Shaping a nanobody against a tRNA-binding domain

An asparagine on a loop of the target is the landmark of this site, with the nanobody's framework gathered around it. The target is the tRNA-binding domain of the phenylalanine--tRNA ligase beta subunit from Buchnera aphidicola subsp. Baizongia pistaciae. All structures and binding effects here are computed, and none is measured.

Target: SKNFERVIVGEVVERLYVNTMHNIVFLRVKLSEKKMIFSISSNDIEFSRGTKIAIATQDSKLFNNRLISMLRFKEKISEGMVCSFKDLGILNIKNKIVEICSEVPVGTDIS

Starting nanobody: EVQLVESGGGVVQPGGSLRLSCVASRIDISNDNMAWYRQTPGNQRDWLATILRGGITLYADSVKGRFTVSRDNAKNTVYLQMNSLRPEDTALYYCRDVSRGYWGQGTLVTVSS

Structure prediction before any mutation:
Amino acid sequence: SKNFERVIVGEVVERLYVNTMHNIVFLRVKLSEKKMIFSISSNDIEFSRGTKIAIATQDSKLFNNRLISMLRFKEKISEGMVCSFKDLGILNIKNKIVEICSEVPVGTDIS
Amino acid sequence: EVQLVESGGGVVQPGGSLRLSCVASRIDISNDNMAWYRQTPGNQRDWLATILRGGITLYADSVKGRFTVSRDNAKNTVYLQMNSLRPEDTALYYCRDVSRGYWGQGTLVTVSS
Repeated sequence: SKNFERVIVGEVVERLYVNTMHNIVFLRVKLSEKKMIFSISSNDIEFSRGTKIAIATQDSKLFNNRLISMLRFKEKISEGMVCSFKDLGILNIKNKIVEICSEVPVGTDIS
Repeated sequence: EVQLVESGGGVVQPGGSLRLSCVASRIDISNDNMAWYRQTPGNQRDWLATILRGGITLYADSVKGRFTVSRDNAKNTVYLQMNSLRPEDTALYYCRDVSRGYWGQGTLVTVSS
């Protein structure tokens, strides 16, 4: 079977908010010309506007059959999660956010 | 029996280049995520690069910009182009079929003056 499902390329549009208590960052992420979502990521990640990332959407399967559900945090609901190397089954490396080459179109399914 | 066979290793001077090949037999790797790792004595295998079945490539920071992973599905083969080699790149290099969990036996790269 596949290592992960429903993981697509998104582009960081804006870094909205950092919650240091829970070590998370809220991002606005473009998923297509007409679709943007609110997504969460670990706070220990540095990236700029325009960075391409791997987004696990609702009902995604990640490595080891981990499922993704929506997360309500204060007044915001996350519609996706930024994937790390571990989430994509890439091991024996420091676990951090996966950056996708800028030439890859937003919305590309990388599953 | 399934085999991944790496080749192309050898001795090069710092700044040199090598191209490694990994040929698969008894399995079709065209729809598999494939990766390269390397290992020095006494250490675990370190991830270097992955090529996803759709062609998207990912690299460890230590090799980004110097190494390029690619594939030729018609030849059931994955490549690692290594440029600007440094002494610390000396290691046994392994191909891995990430989707199926197979490892090759490795090819030795030595970078020394």

Numbering runs sequentially along each chain, without an antibody scheme. The asparagine is target N92, met by binder Y37, Q44 and R45. Nearby, binder W47 rests on target F85, I90 and I93, while CDR2 lies against target V104 and I110. Each round swaps binder residues in the template, the best design so far.

Q: Does L52Y+L58V bring any binding benefit?

A: None, it is a large predicted liability. In the template, CDR2 residues L52 and L58 rest on target I110 and V98 respectively. The variant has no reliable pose, and either swap could be responsible.

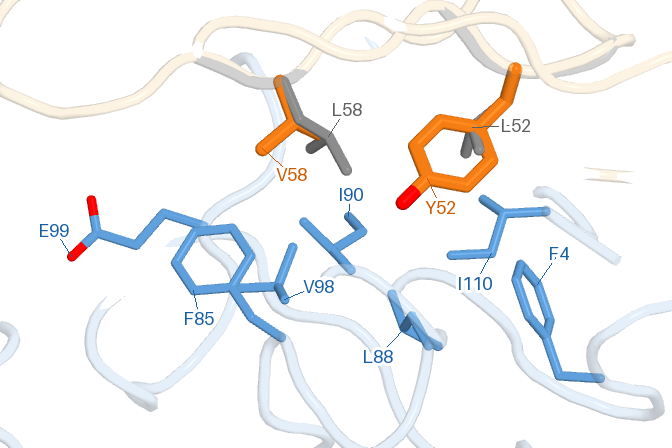
L52Y+L58V laid onto the template's pose near target I110 and V98, with old side chains gray, new ones orange and target residues blue. Only one of the repeated predictions is pictured each time, with dashes for its possible hydrogen bonds; the text counts only contacts that most of the models share.

Q: How does L52W rate as a modification?

A: Neutral for predicted binding, most likely. The tryptophan keeps leucine's contact with target I110, hydrogen-bonds to its backbone and reaches target L88. Binder I56 gains target T108, but binder D61 loses its salt bridge to target K96. Gains and losses may cancel, and the template stays.

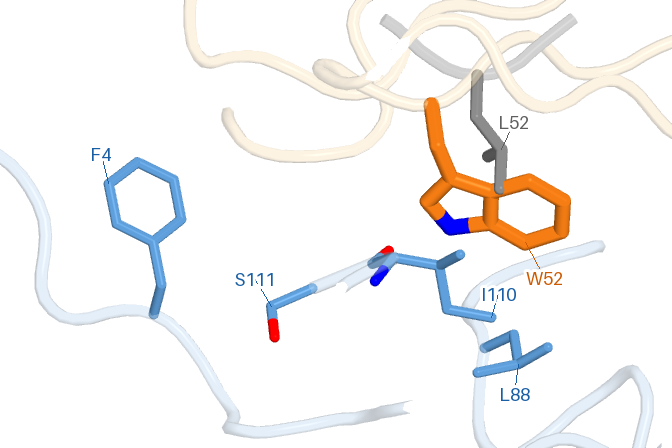
L52W beside target F4, L88 and I110.

Q: What does L58F+S99T do to affinity?

A: Predicted affinity decreases. Binder L58 sits against target V98, while S99 in CDR3 only grazes target N3. The variant cannot be placed with confidence. A rigid ring may fit poorly at 58, but the threonine is not cleared.

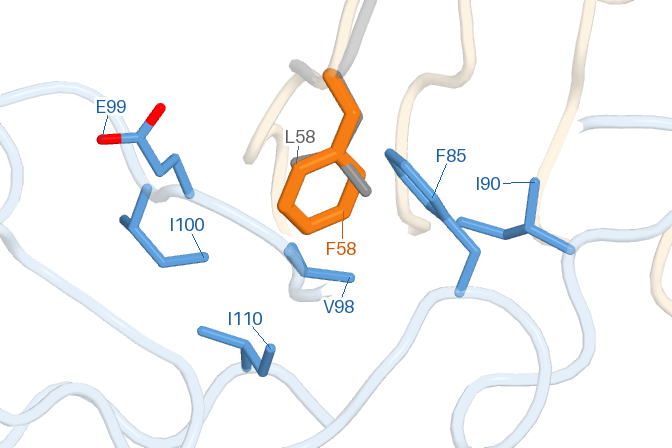
L58F near target F85, I90 and V98.

Q: Is R53K+V98S expected to enhance or reduce affinity?

A: It is expected to enhance it, and becomes the template. In CDR2, R53 touches target K2 and hydrogen-bonds to the backbone of target S111, whereas lysine merely rests on S111. In CDR3, position 98 goes from brushing target N3 and G89 to brushing K2 and F63. Less positive charge against target K2 might help, but the contacts offer no clear explanation.

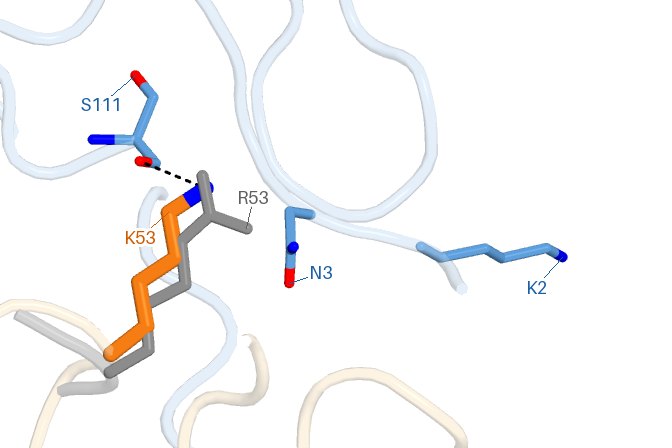
R53K near target K2, N3 and S111.

Q: Does K53R+L58Y raise, lower or preserve binding?

A: It lowers predicted binding sharply. The template's contacts from these positions to target S111 and V98 give way to an uncertain pose. Since the starting design accommodates R53, suspicion falls on the tyrosine, another ring at 58.

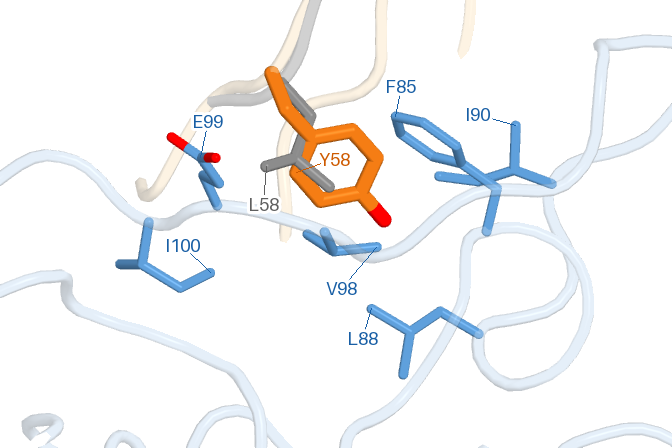
L58Y laid onto the template's pose near target F85, I90 and V98.

Q: Is there any binding benefit from T50K+S99A?

A: No, a severe liability is predicted, with no dependable pose. T50 in CDR2 skims target I90, an unpromising neighbor for a long, charged lysine. Binder S99 here hydrogen-bonds to target N3 and, backbone to backbone, to K2, and alanine lacks its hydroxyl. Either change could do the damage.

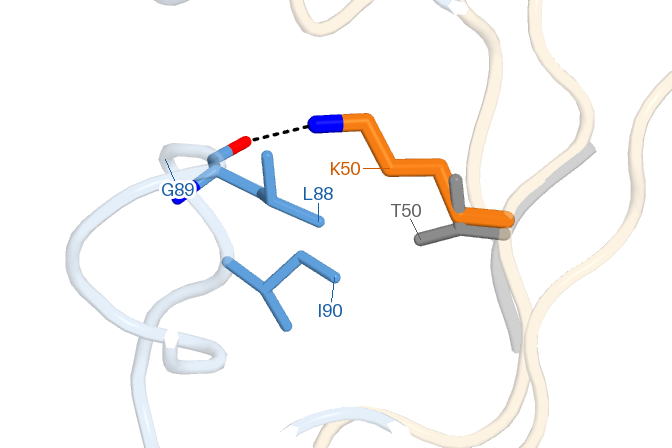
T50K near target L88, G89 and I90.

Q: How would you rate S98V+S99G?

A: Most likely harmful to predicted binding. Binder 98 returns to grazing target N3 and G89. Glycine at 99 loses serine's hydrogen bonds to target K2 and N3 and makes no lasting contact. A looser CDR3 is a plausible cause, though the valine may contribute.

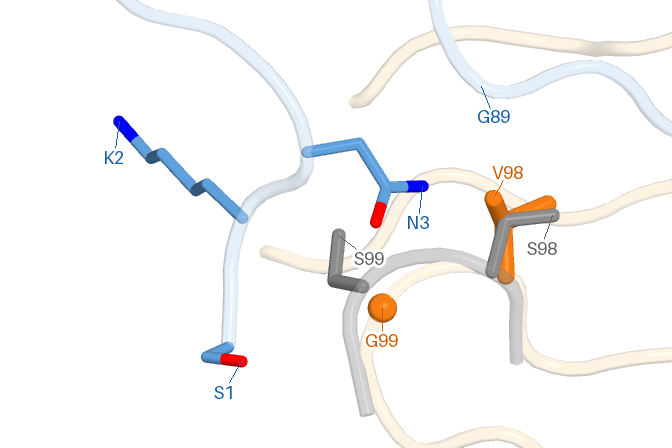
S98V+S99G near target S1, K2, N3 and G89.

Q: What is the effect of N33D+G54A on affinity?

A: Predicted affinity increases, and both swaps enter the template. In CDR1, N33 hardly reaches target N3 and F4, whereas aspartate hydrogen-bonds to target S1, where the chain's positively charged beginning may welcome an acid. In CDR2, alanine adds a methyl against target I110, where glycine has no stable contact. Binder W47 also gains a backbone hydrogen bond with target N92, while Y37 leaves target L91. The credit cannot be divided.

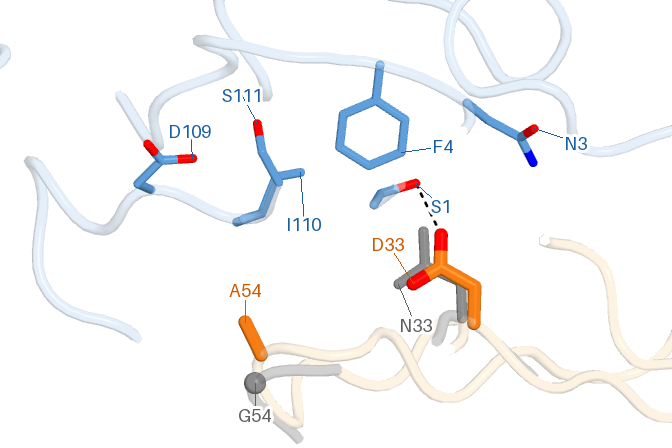
N33D+G54A near target S1, F4 and I110.

Q: Should we expect L52Y+S99H to enhance or reduce affinity?

A: Expect a large reduction. Tyrosine keeps leucine's contacts with target F4 and I110 and bonds to the backbone of target L88. Histidine keeps serine's contact with target K2 and bonds to the backbone of S1. Yet, despite some new packing elsewhere, the D33 and W47 hydrogen bonds and the A54 contact just gained all vanish. Together the larger side chains may shift the binder.

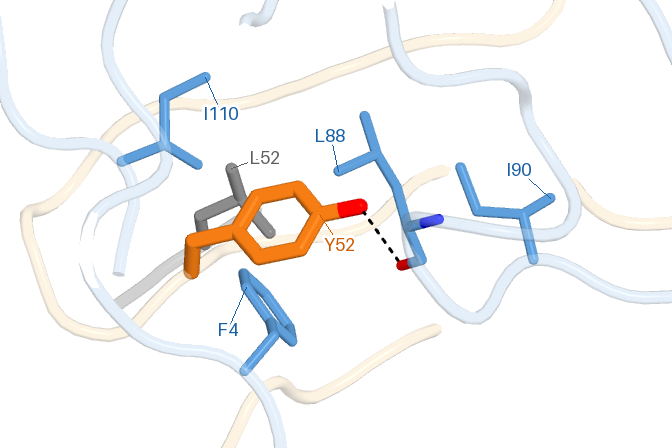
L52Y near target F4, L88 and I110.

Q: Is binding raised, lowered or preserved by S99N?

A: The prediction is that it is preserved, so the template stands. Asparagine trades serine's contact with target K2 for a hydrogen bond to the backbone of S1. Meanwhile binder D33 loses its bond to S1, and binder K53 comes near the like-charged K2, perhaps offsetting any gain.

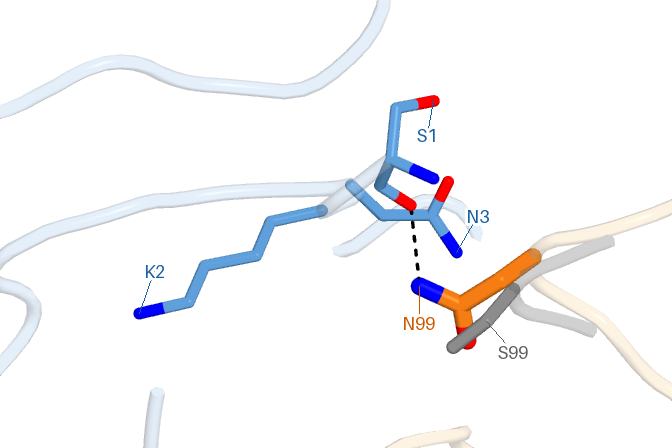
S99N near target S1, K2 and N3.

Q: Any binding benefit from R96E?

A: None, it is a major predicted liability. Neither arginine nor glutamate at this CDR3 position holds a contact with the target, yet binder Q44 and W47 both lose their hold on target N92. The charge reversal may act indirectly, by unsettling the neighboring framework.

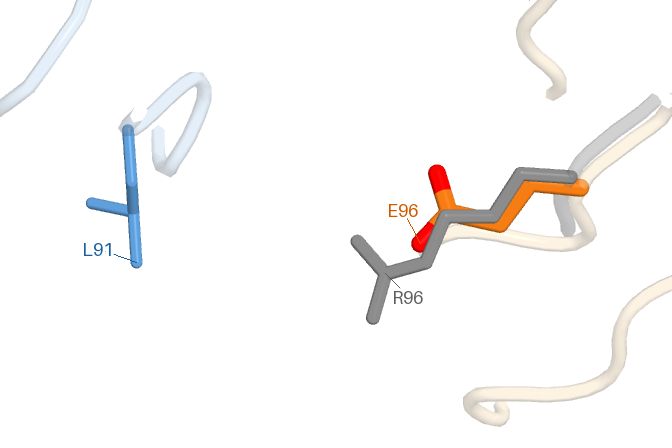
R96E near target L91.

Q: How does K53S rate?

A: Most likely beneficial to predicted binding, and it joins the template. Lysine only brushes target S1 and S111, while serine hydrogen-bonds to the backbone of S1. This swap stands alone, so the credit is its own. A short, uncharged side chain probably suits the positive surroundings of target S1 and K2.

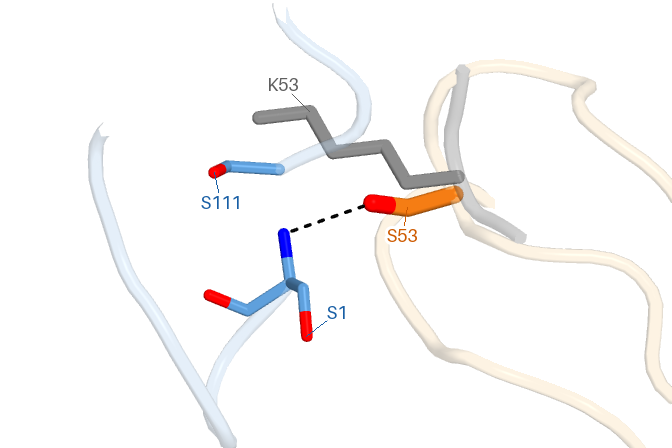
K53S near target S1 and S111.

Q: How does affinity respond to D33P+S99K?

A: Predicted affinity falls steeply. Proline rests on target F4 but cannot replace aspartate's hydrogen bond to S1. Where serine touches target K2, lysine brings a positive charge against both S1 and K2. Binder Y37 and W47 also lose contacts with target N92, and new ones with target L91 and S111 evidently fail to compensate.

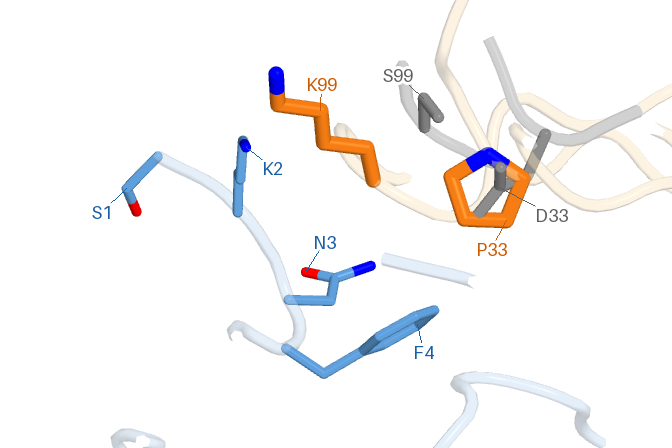
D33P+S99K near target S1, K2 and F4.

Q: With S53 in place, is S99N expected to enhance or reduce affinity?

A: It is expected to do neither. Again a contact with target K2 is exchanged for a bond to the backbone of S1, this time leaving D33's bond intact. An added hydrogen bond need not be a net gain, and serine stays.

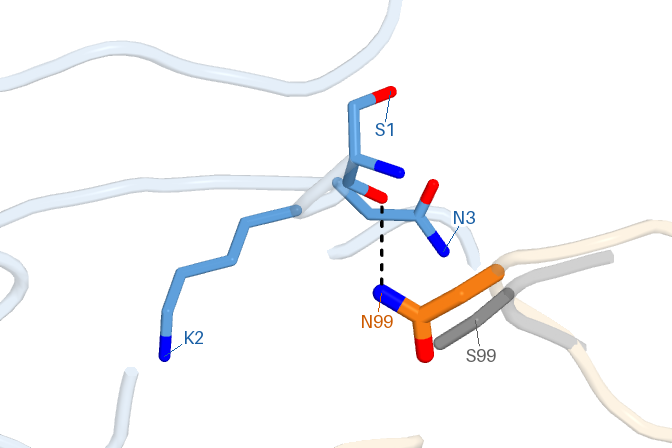
S99N beside target S1, K2 and N3.

Q: Does I56G raise, lower or preserve binding?

A: It lowers predicted binding drastically. I56 in CDR2 lies across target V104 and I110, and with glycine no trustworthy pose emerges. That hydrophobic contact appears to be an anchor, although added loop flexibility could also matter.

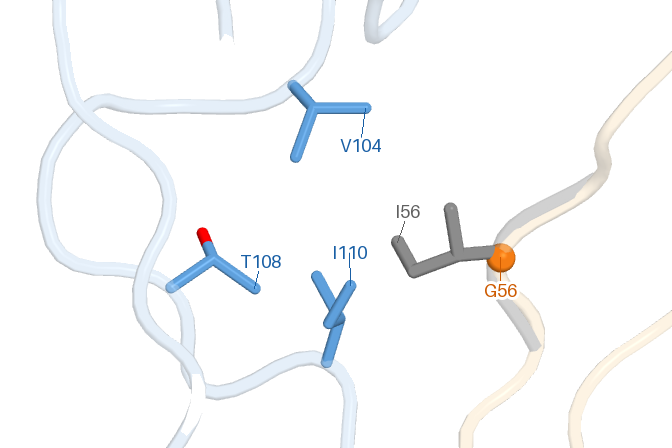
I56G laid onto the template's pose near target V104, T108 and I110.

Q: Does D32S offer any binding benefit?

A: No benefit and no harm is predicted. Neither side chain at this CDR1 position makes a sustained contact with the target, and the template is unchanged.

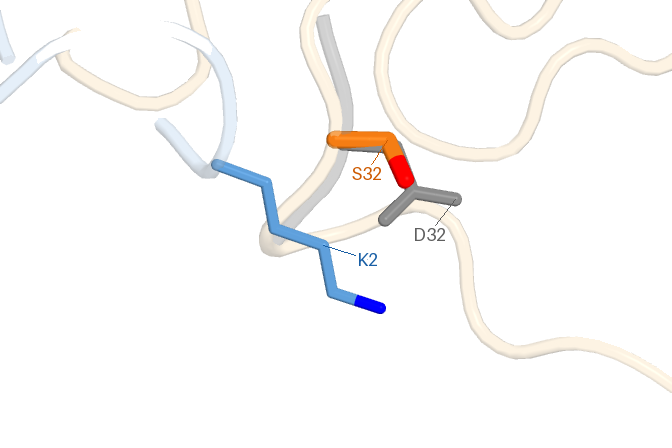
D32S near target K2.

The best design overall carries N33D+K53S+G54A+V98S, with position 53 reached from the original arginine by way of lysine. Its modelled interface is confident, and its predicted binding is far better than at the start.

Final nanobody: EVQLVESGGGVVQPGGSLRLSCVASRIDISNDDMAWYRQTPGNQRDWLATILSAGITLYADSVKGRFTVSRDNAKNTVYLQMNSLRPEDTALYYCRDSSRGYWGQGTLVTVSS

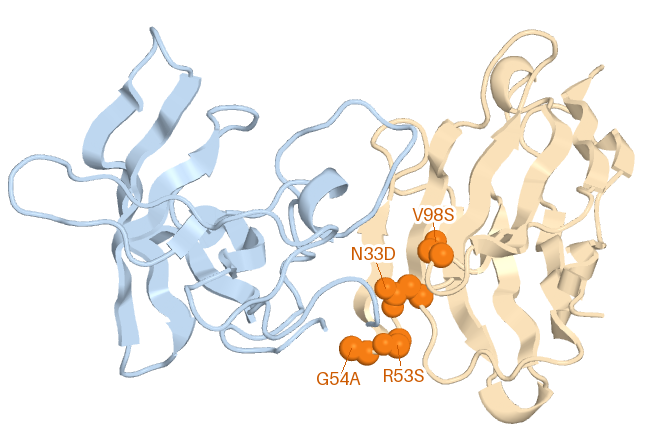
The final complex, target pale blue and binder pale orange, with side chains that differ from the start as orange spheres.

What does this target want? The predictions favor hydrophobic side chains over target F4, V98, V104 and I110: isoleucine at binder 56, leucine at 52 (tryptophan does about as well), leucine at 58 and perhaps alanine at 54. Around target S1 and K2 they favor compact polar residues: serine at binder 53, serine or asparagine at 99, and aspartate at 33, though that is tested only in pairs. The framework completes the interface, with Y37, Q44, R45 and W47 around target N92, W47 also covering target F85, I90 and I93, and D61 pairing with target K96.

The predictions argue against glycine at binder 56, glutamate at 96 and lysine at 53. On the weaker evidence of paired swaps, they also discourage replacing L58, or placing tyrosine at 52, lysine at 50 or 99, or proline at 33.